# Substitutions in a minibinder against DinB

The target is the damage-inducible protein DinB from a bacterium of the Terrabacteria group; the sequence used here may be a single domain of it. The site combines a helical surface with neighbouring loops, and the starting design is a 71-residue minibinder with three helices.

Target sequence: MRTITDPAERFDTPFTADEKQTLLGILAFQRDTLRWKVSGLSGTLLAYRHAPSDLSLGGLLKHLAVIEQAWVNVTFAGTVETPTWYAQYKAQQGRKDWTFATAADDSPEQLLTWLDEAQRSTEQIVAETEDLGTLAQEPFWEGQEASLRWILLHLIQEYARHLGHADLIREAIDGSVGI

Starting binder: GYTVEDVRRIIEEEAKENGLTPNEYFIELQEPLYFYRLAEANGDVDDDDDEDDEFFAALDNAPYIMAAEAQ

Predicted structure:
């Protein structure tokens, strides 16, 4: 389980690497920023909802771990491996909003372990893929196929948008600021 | 159940109501579609009249049918 309590411990993004390593590095920096923004908080504080929104830091953490696996393991690779959280999903009779609705029941350790699992799976699949132009196994609407490049950029976009939410939620909890 | 035409109509209507293109709305459905695929792969999809399961089963198949028709 990777934890980040000091923002200086985040993965350094490689300014001069090739495209694949640059995208992986920026994505790793996004995950580390999320690890930092949730650090040191109890499960109760991770469940804090920032009114009028229903968003919480725990919900964002669970959501991002799950959507990363959806995009990379299923959409791109076309492989449906049973993730370690599936037993909980089934037991809770999960629906489309399952991540945000149930994150309050998960320990900070469990949520961070699922983020680690998603990261390891993505890094393995990307390392096994020859180039970023490779098309996803699962088609989009109208039969179009996304490239791995698009998927990695979409994940970076998803993380970055939600880190903006996380910044405000963390500040509301304890006054902590920074990007 | 849901036909491909039903799925297309629903996606187009829901996308419009949310200020999105159909592709953008389909992107928003990837997480629940992933959950459906996991349930199917594990033999956990119920045969009951769960409209969400019927919709996602049809949604899962629609892009393949559309891709085949485009050839």
């Amino acid at each position: 389980m990777r934890t980040i309590t000091d923002p200086a411990e985040r993965f350094d993004t490689p300014f001069t690497a090739d495209e694949k390593q640059t995208l992986l590095g920026i994505l790793a920096f996004q995950r580390d920023t999320l690890r930092w923004k949730v650090s040191g908080l109890s499960g109760t504080l991770l469940a804090y909802r920032h009114a009028p929104s229903d968003l919480s830091l725990g919900g964002l953490l669970k959501h991002l771990a799950v959507i990363e696996q959806a995009w990379v393991n299923v959409t791109f690779a076309g492989t449906v491996e049973t993730p370690t959280w599936y037993a909980q999903y089934k037991a809770q009779q999960g629906r489309k909003d399952w991540t945000f609705a149930t994150a309050a029941d998960d320990s900070p350790e469990q949520l961070l372990t699922w983020l680690d699992e998603a990261q390891r799976s993505t890094e393995q699949i990307v390392a096994e893929t020859e180039d970023l132009g490779t098309l996803a196994q699962e088609p989009f609407w109208e039969g179009q196929e996304a490239s791995l490049r698009w998927i990695l950029l979409h994940l970076i976009q998803e993380y970055a948008r939600h880190l903006g939410h996380a910044d405000l939620i963390r500040e509301a909890i304890d006054g902590s600021v920074g990007i | 159940g849901y036909t491909v035409e039903d799925v297309r109509r629903i996606i187009e209507e829901e996308a419009k109501e949310n200020g999105l293109t159909p592709n953008e709305y389909f992107i928003e459905l990837q997480e629940p579609l992933y959950f459906y695929r996991l349930a199917e792969a594990n033999g956990d999809v119920d045969d009951d009249d769960d409209e969400d399961d019927e919709f996602f089963a049809a949604l899962d198949n629609a892009p393949y049918i559309m891709a085949a028709e485009a050839q």

The binder's second helix lies across target residues including Val66, Trp71, Trp85 and Tyr86, while its first and third helices meet the target loop spanning Glu138 to Glu142. All structures and binding changes described here are computed, not measured. Each mutant is made from, and compared with, the best design so far, called the parent.

## Phe35Leu and Met66Phe

Predicted binding by the Phe35Leu/Met66Phe mutant trails that of the parent. In the second helix, Phe35 rests against the target's Val66, Trp85, Tyr89 and Trp98, whereas leucine reaches only Trp85 and Tyr89. In the third helix, Phe66 keeps methionine's contacts with target Trp141 and Glu142, but nearby the binder's Arg8 loses its salt bridge to Glu142. Either substitution could be responsible.

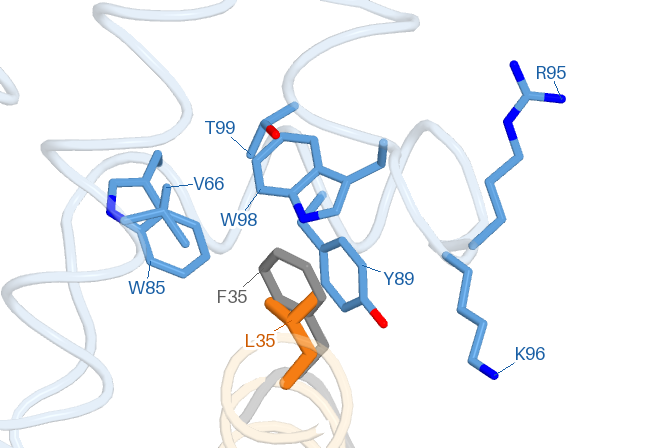
Phe35Leu beside target Val66, Trp85, Tyr89 and Trp98, with the old side chain gray, the new one orange and target residues blue. Each close-up shows one of several predicted models, with close polar atoms joined by dashes; the description keeps to bonds found in a majority of the models.

## Tyr34His

With Tyr34His introduced, the computed affinity falls sharply. The parent's Tyr34, midway along the second helix, lies against target Gln69, Ala70, Val74 and Trp85. The mutant cannot be placed reliably on the target, so its contacts are unknown. A smaller, more polar ring probably covers this largely nonpolar patch poorly.

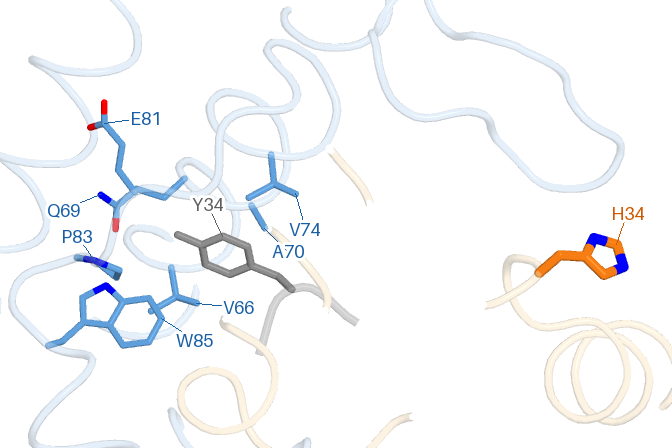
Tyr34His, overlaid on the parent's pose, near target Gln69, Ala70, Val74 and Trp85.

## Ile11Val and Lys16Ala

The Ile11Val/Lys16Ala mutant, built from the parent, is predicted to be the stronger binder. Both positions are in the first helix. Valine touches target Trp141 as isoleucine does, and position 16 has no lasting contact with the target before or after. The contacts do not explain the gain, although alanine generally favors helix formation. Both substitutions are carried forward.

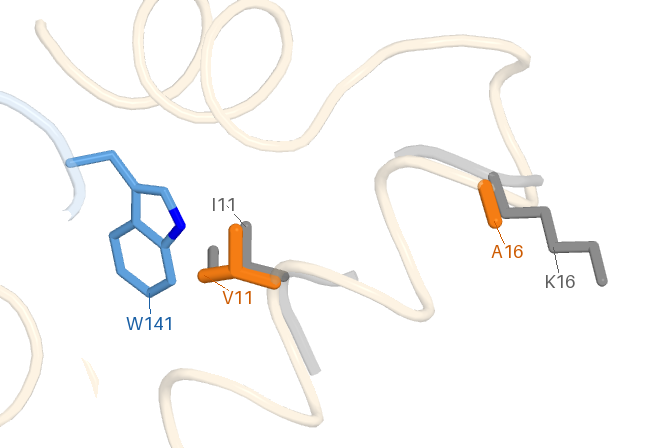
Ile11Val and Lys16Ala, shown with target Trp141.

## Arg8Met

Modelled binding strength for Arg8Met seems lower than for the parent. From the first helix, Arg8 leans on target Trp141 and forms a salt bridge with target Glu142. Methionine preserves the nonpolar contact but has no charge to offer the glutamate, a likely reason for the decline. The hydrogen bond between binder Glu31 and target His63 also disappears.

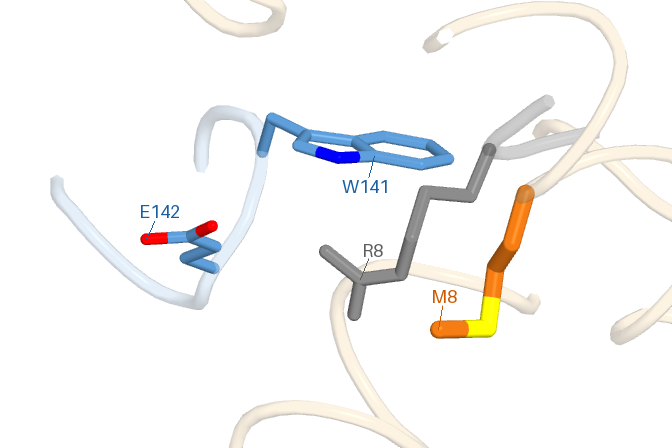
Arg8Met beside target Trp141 and Glu142.

## Phe35Leu

Predicted binding by Phe35Leu alone falls short of the parent's. Leucine again holds target Trp85 and Tyr89 but gives up Val66 and Trp98, along with Lys96, which phenylalanine touches in this parent. The binder's neighbouring Tyr34 also loses target Val66 and Gln69. The broad aromatic ring appears to span a pocket that leucine only partly fills.

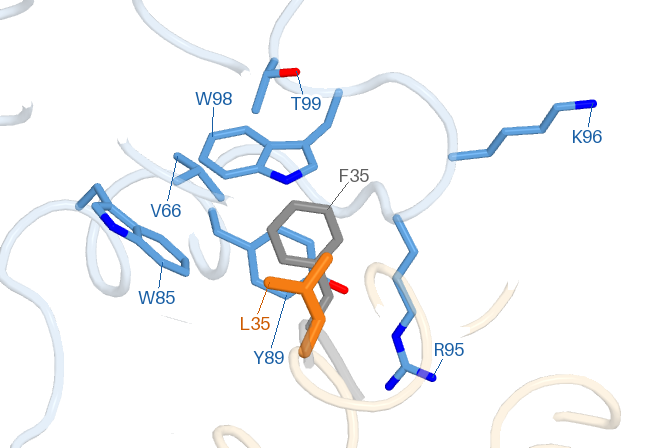
Phe35Leu among target Val66, Trp85, Tyr89, Lys96 and Trp98.

## Pro63Leu

With Pro63Leu introduced, the predicted affinity rises greatly. Pro63, in the third helix, sits against target Pro139 and Phe140; leucine meets target Trp141 instead. The binder's Ala67 now touches Pro139, and its Arg8 adds packing against target Glu142. Some contacts lapse, including the hydrogen bond from binder Glu31 to target His63.

Leucine plausibly helps enclose the tryptophan ring, and replacing proline, which lacks a backbone amide hydrogen, may also steady the helix. This mutant becomes the parent.

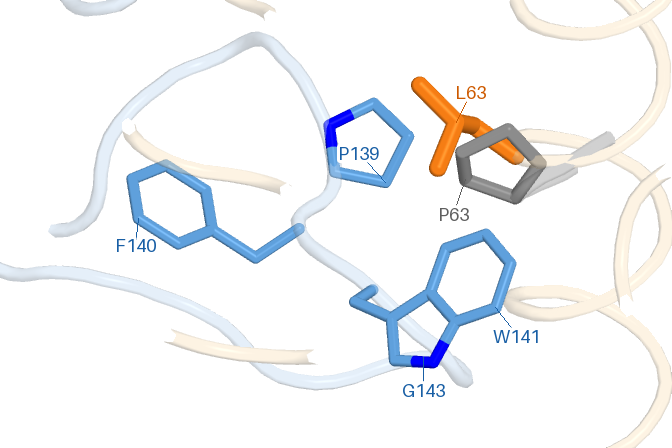
Pro63Leu beside target Pro139, Phe140 and Trp141.

## Ile27Tyr and Ala39Tyr

Built from this new parent, the Ile27Tyr/Ala39Tyr mutant is expected to be the weaker binder. Both substitutions enlarge side chains on the second helix. Tyr27 keeps isoleucine's contacts with target Trp71 and Trp150 and adds Phe140. Tyr39 presses against target Tyr86 and Tyr89, where alanine only grazes Tyr86. The extra contacts do not explain the decline; crowding or burial of a hydroxyl group might.

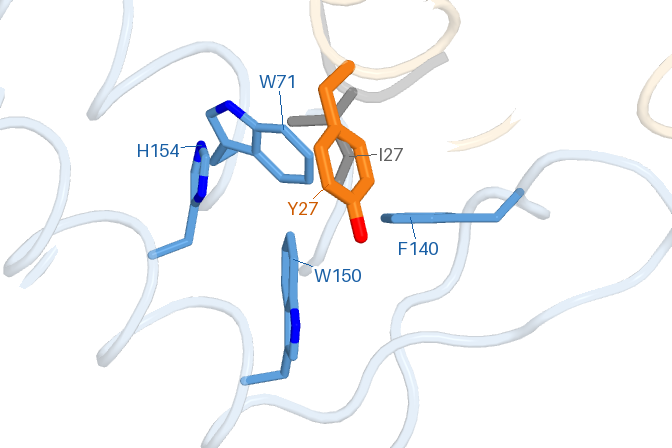
Ile27Tyr among target Trp71, Phe140, Trp150 and His154.

## Ala70His

Computed binding strength for Ala70His seems level with the parent's. The binder's Ala70, at the end of the third helix, only brushes target Glu142 and Gly143. Histidine lies against both and hydrogen-bonds to the Glu142 backbone, but binder Glu69 also comes close to that glutamate. Repulsion may offset the new bond, and the substitution is not kept.

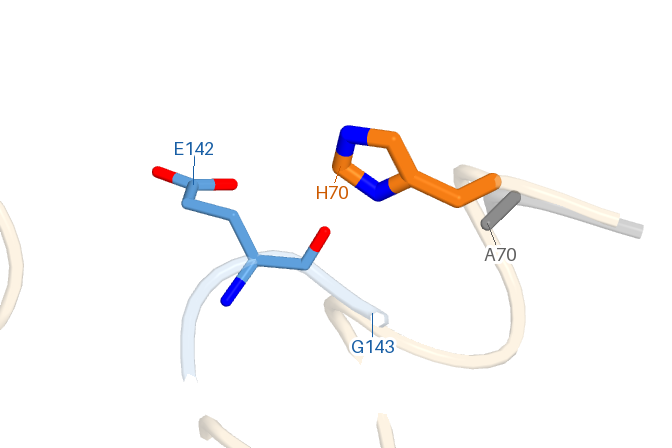
The binder's Ala70His beside target Glu142 and Gly143.

## Phe35Ile

Predicted binding by Phe35Ile lags far behind that of the parent. Phenylalanine fits among target Val66, Trp85, Tyr89 and Trp98, but the mutant has no dependable bound arrangement. Like leucine, isoleucine lacks the ring's reach, and its branching next to the backbone may make the fit poorer still.

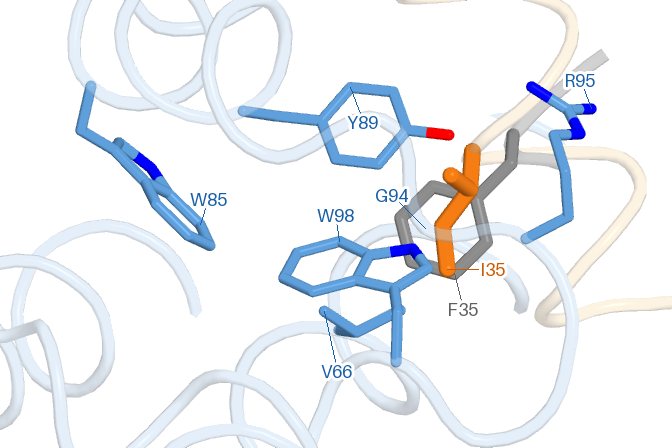
Phe35Ile with target Val66, Trp85, Tyr89 and Trp98.

## Asn23Glu and Tyr34Phe

With Asn23Glu and Tyr34Phe introduced, the modelled affinity falls. Early in the second helix, Glu23 retains asparagine's hydrogen bond to target Gln144 and adds contact with Trp141. Phe34 touches the same target residues as tyrosine, while binder Ala67 loses target Pro139. These small shifts leave the cause unclear: the added charge or the missing hydroxyl could each matter.

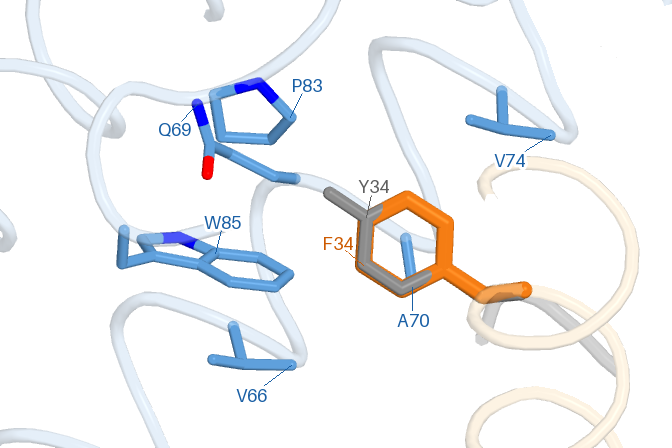
Tyr34Phe against target Val66, Gln69, Ala70, Val74 and Trp85.

## Leu38Gly

Made from the same parent, Leu38Gly is predicted to be much the weaker binder. Leu38, in the second helix, nestles against target Pro83, Trp85 and Tyr86, whereas the mutant's position on the target is uncertain. Glycine removes the whole nonpolar side chain and tends to loosen helices, and both effects may contribute.

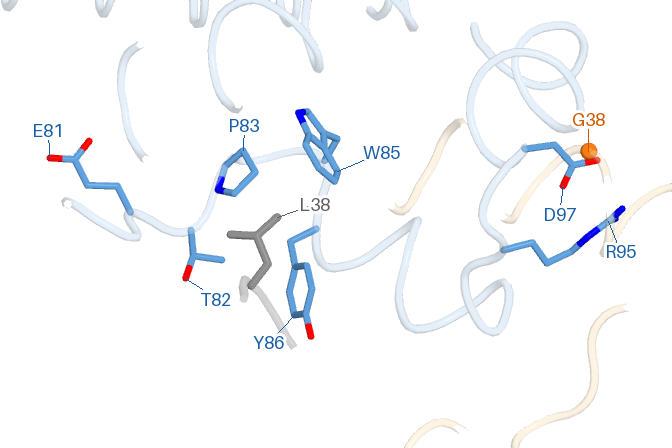
Leu38Gly, overlaid on the parent's pose, near target Pro83, Trp85 and Tyr86.

## Arg37Phe and Leu38Glu

Computed binding strength for Arg37Phe/Leu38Glu seems far lower than for the parent. No trustworthy complex emerges, so any explanation rests on the parent's contacts. Phenylalanine cannot reproduce the salt bridge from binder Arg37 to target Glu138, and glutamate would put a charge where Leu38 meets the rings of target Pro83, Trp85 and Tyr86. Their separate costs are unknown.

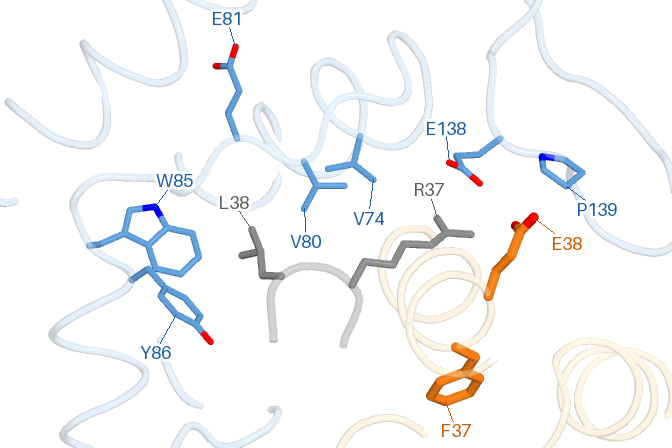
Arg37Phe and Leu38Glu, overlaid on the parent's pose, near target Trp85, Tyr86 and Glu138.

## Asn42Leu

Predicted binding by Asn42Leu trails the parent's by a wide margin. At the end of the second helix, Asn42 hydrogen-bonds to target Thr82 and rests on Tyr86. Leucine is similar in size, but its side chain cannot form that bond. This suggests that the polar amide matters, though the mutant's placement is too uncertain to confirm it.

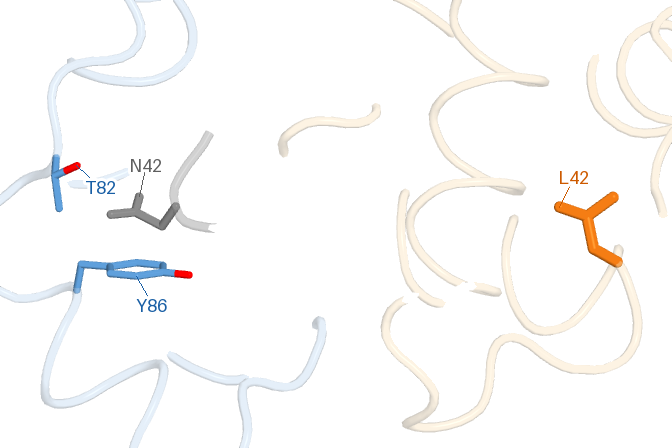
Asn42Leu, overlaid on the parent's pose, beside target Thr82 and Tyr86.

## Arg8Leu and Ile27Met

With Arg8Leu and Ile27Met introduced, the expected affinity drops steeply. Leu8 still touches target Trp141 but loses both packing and charge pairing with Glu142. Met27 keeps target Trp71 and Trp150 and adds Phe140, while binder Gln30 loses its hydrogen bond to target Thr75. The missing salt bridge echoes Arg8Met, but Ile27Met may share the blame.

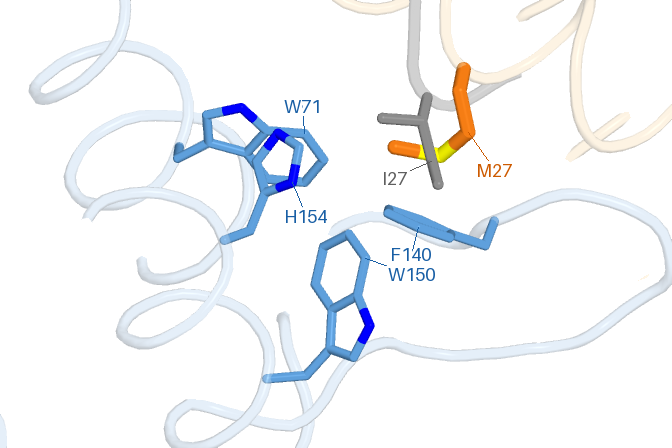
Ile27Met among target Trp71, Phe140, Trp150 and His154.

## Arg8Lys and Leu63Ser

The Arg8Lys/Leu63Ser mutant is modelled as a far weaker binder than its parent. Lys8 remains on target Trp141 yet, despite its positive charge, makes no salt bridge with Glu142, perhaps because it is shorter than arginine. Small, polar Ser63 touches target Pro139 in place of Trp141. Both changes plausibly loosen the hold on this loop.

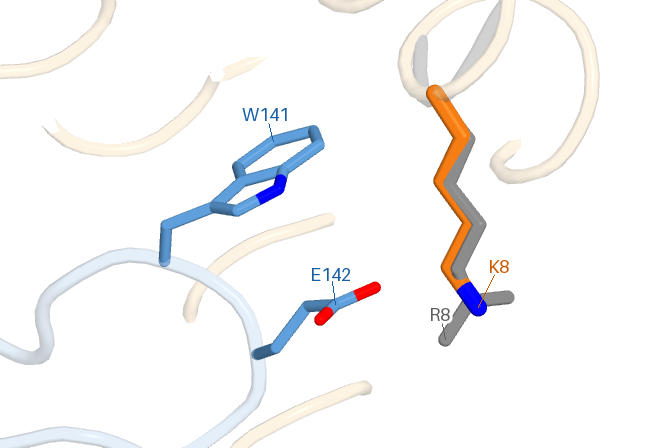
Arg8Lys beside target Trp141 and Glu142.

## Val7Ile and Tyr64Trp

Predicted binding strength for Val7Ile/Tyr64Trp seems on a par with the parent's. In the first helix, Ile7 meets target Trp141 as valine does. In the third, Trp64 stays on target Pro139 but loses tyrosine's hydrogen bond to Glu138. That bond may contribute little, or the larger side chains may compensate. Neither substitution is kept.

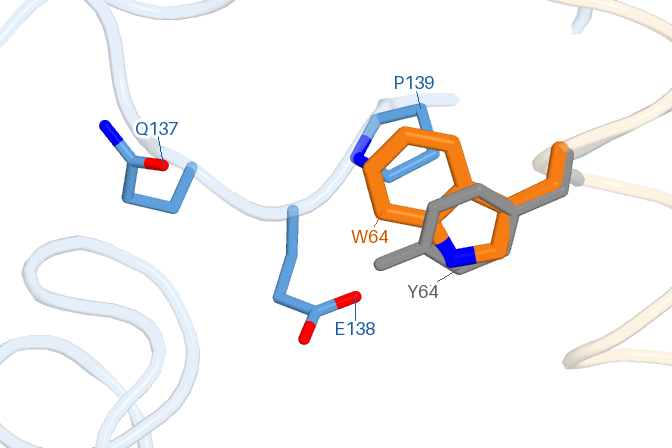
Tyr64Trp beside target Gln137, Glu138 and Pro139.

## Val11Ile

Computed binding by Val11Ile resembles that of the parent, so valine stays. Either side chain touches target Trp141, although in the mutant binder Glu31 loses contact with target Ile67. This reversal hints that Lys16Ala supplies the earlier gain, but the parent now also carries Leu63, so the comparison is indirect.

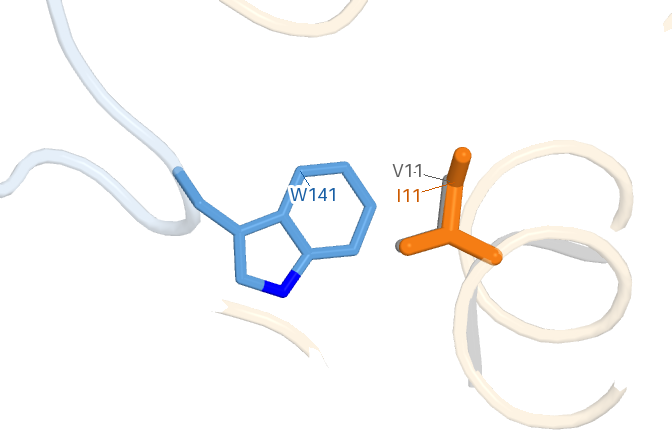
Val11Ile beside target Trp141.

## The resulting design

The best design carries Ile11Val, Lys16Ala and Pro63Leu. It is predicted to bind far more strongly than the starting binder, and its interface is modelled with confidence.

Final binder: GYTVEDVRRIVEEEAAENGLTPNEYFIELQEPLYFYRLAEANGDVDDDDDEDDEFFAALDNALYIMAAEAQ

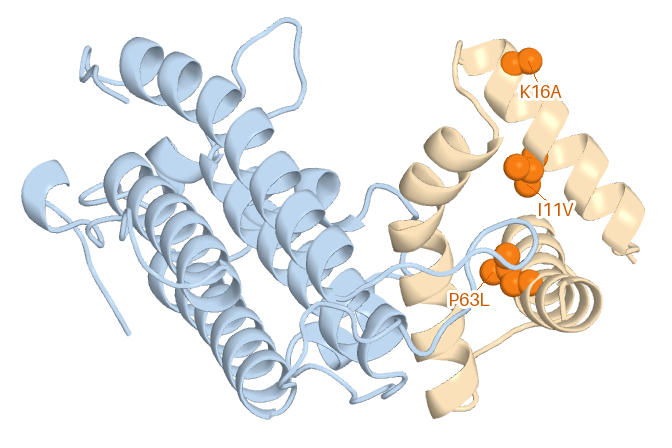
The whole final complex, with the target pale blue, the binder pale orange and the binder's Val11, Ala16 and Leu63 side chains as orange spheres.

## What DinB wants from a binder

Along the binder's second helix, the predictions favor large aromatic rings at positions 34 and 35, with tyrosine and phenylalanine respectively faring best, and nonpolar Leu38, all gathered around target Trp85. They also favor Asn42, a hydrogen-bonding partner for target Thr82. The binder's Arg37 pairs with target Glu138, though its contribution is never isolated.

At the target loop, the predictions favor surrounding Trp141 with nonpolar binder side chains, notably leucine in place of proline at position 63, while Arg8 reaches target Glu142. Binder positions 7 and 11 appear to accept valine or isoleucine.

The changes to avoid in the binder are histidine at 34, leucine or isoleucine at 35, glycine at 38, leucine at 42 and replacement of Arg8. Charge at 38, serine at 63 and tyrosine or methionine at 27 are suspect, but appear only in double mutants. Added contacts alone are a poor guide to predicted affinity.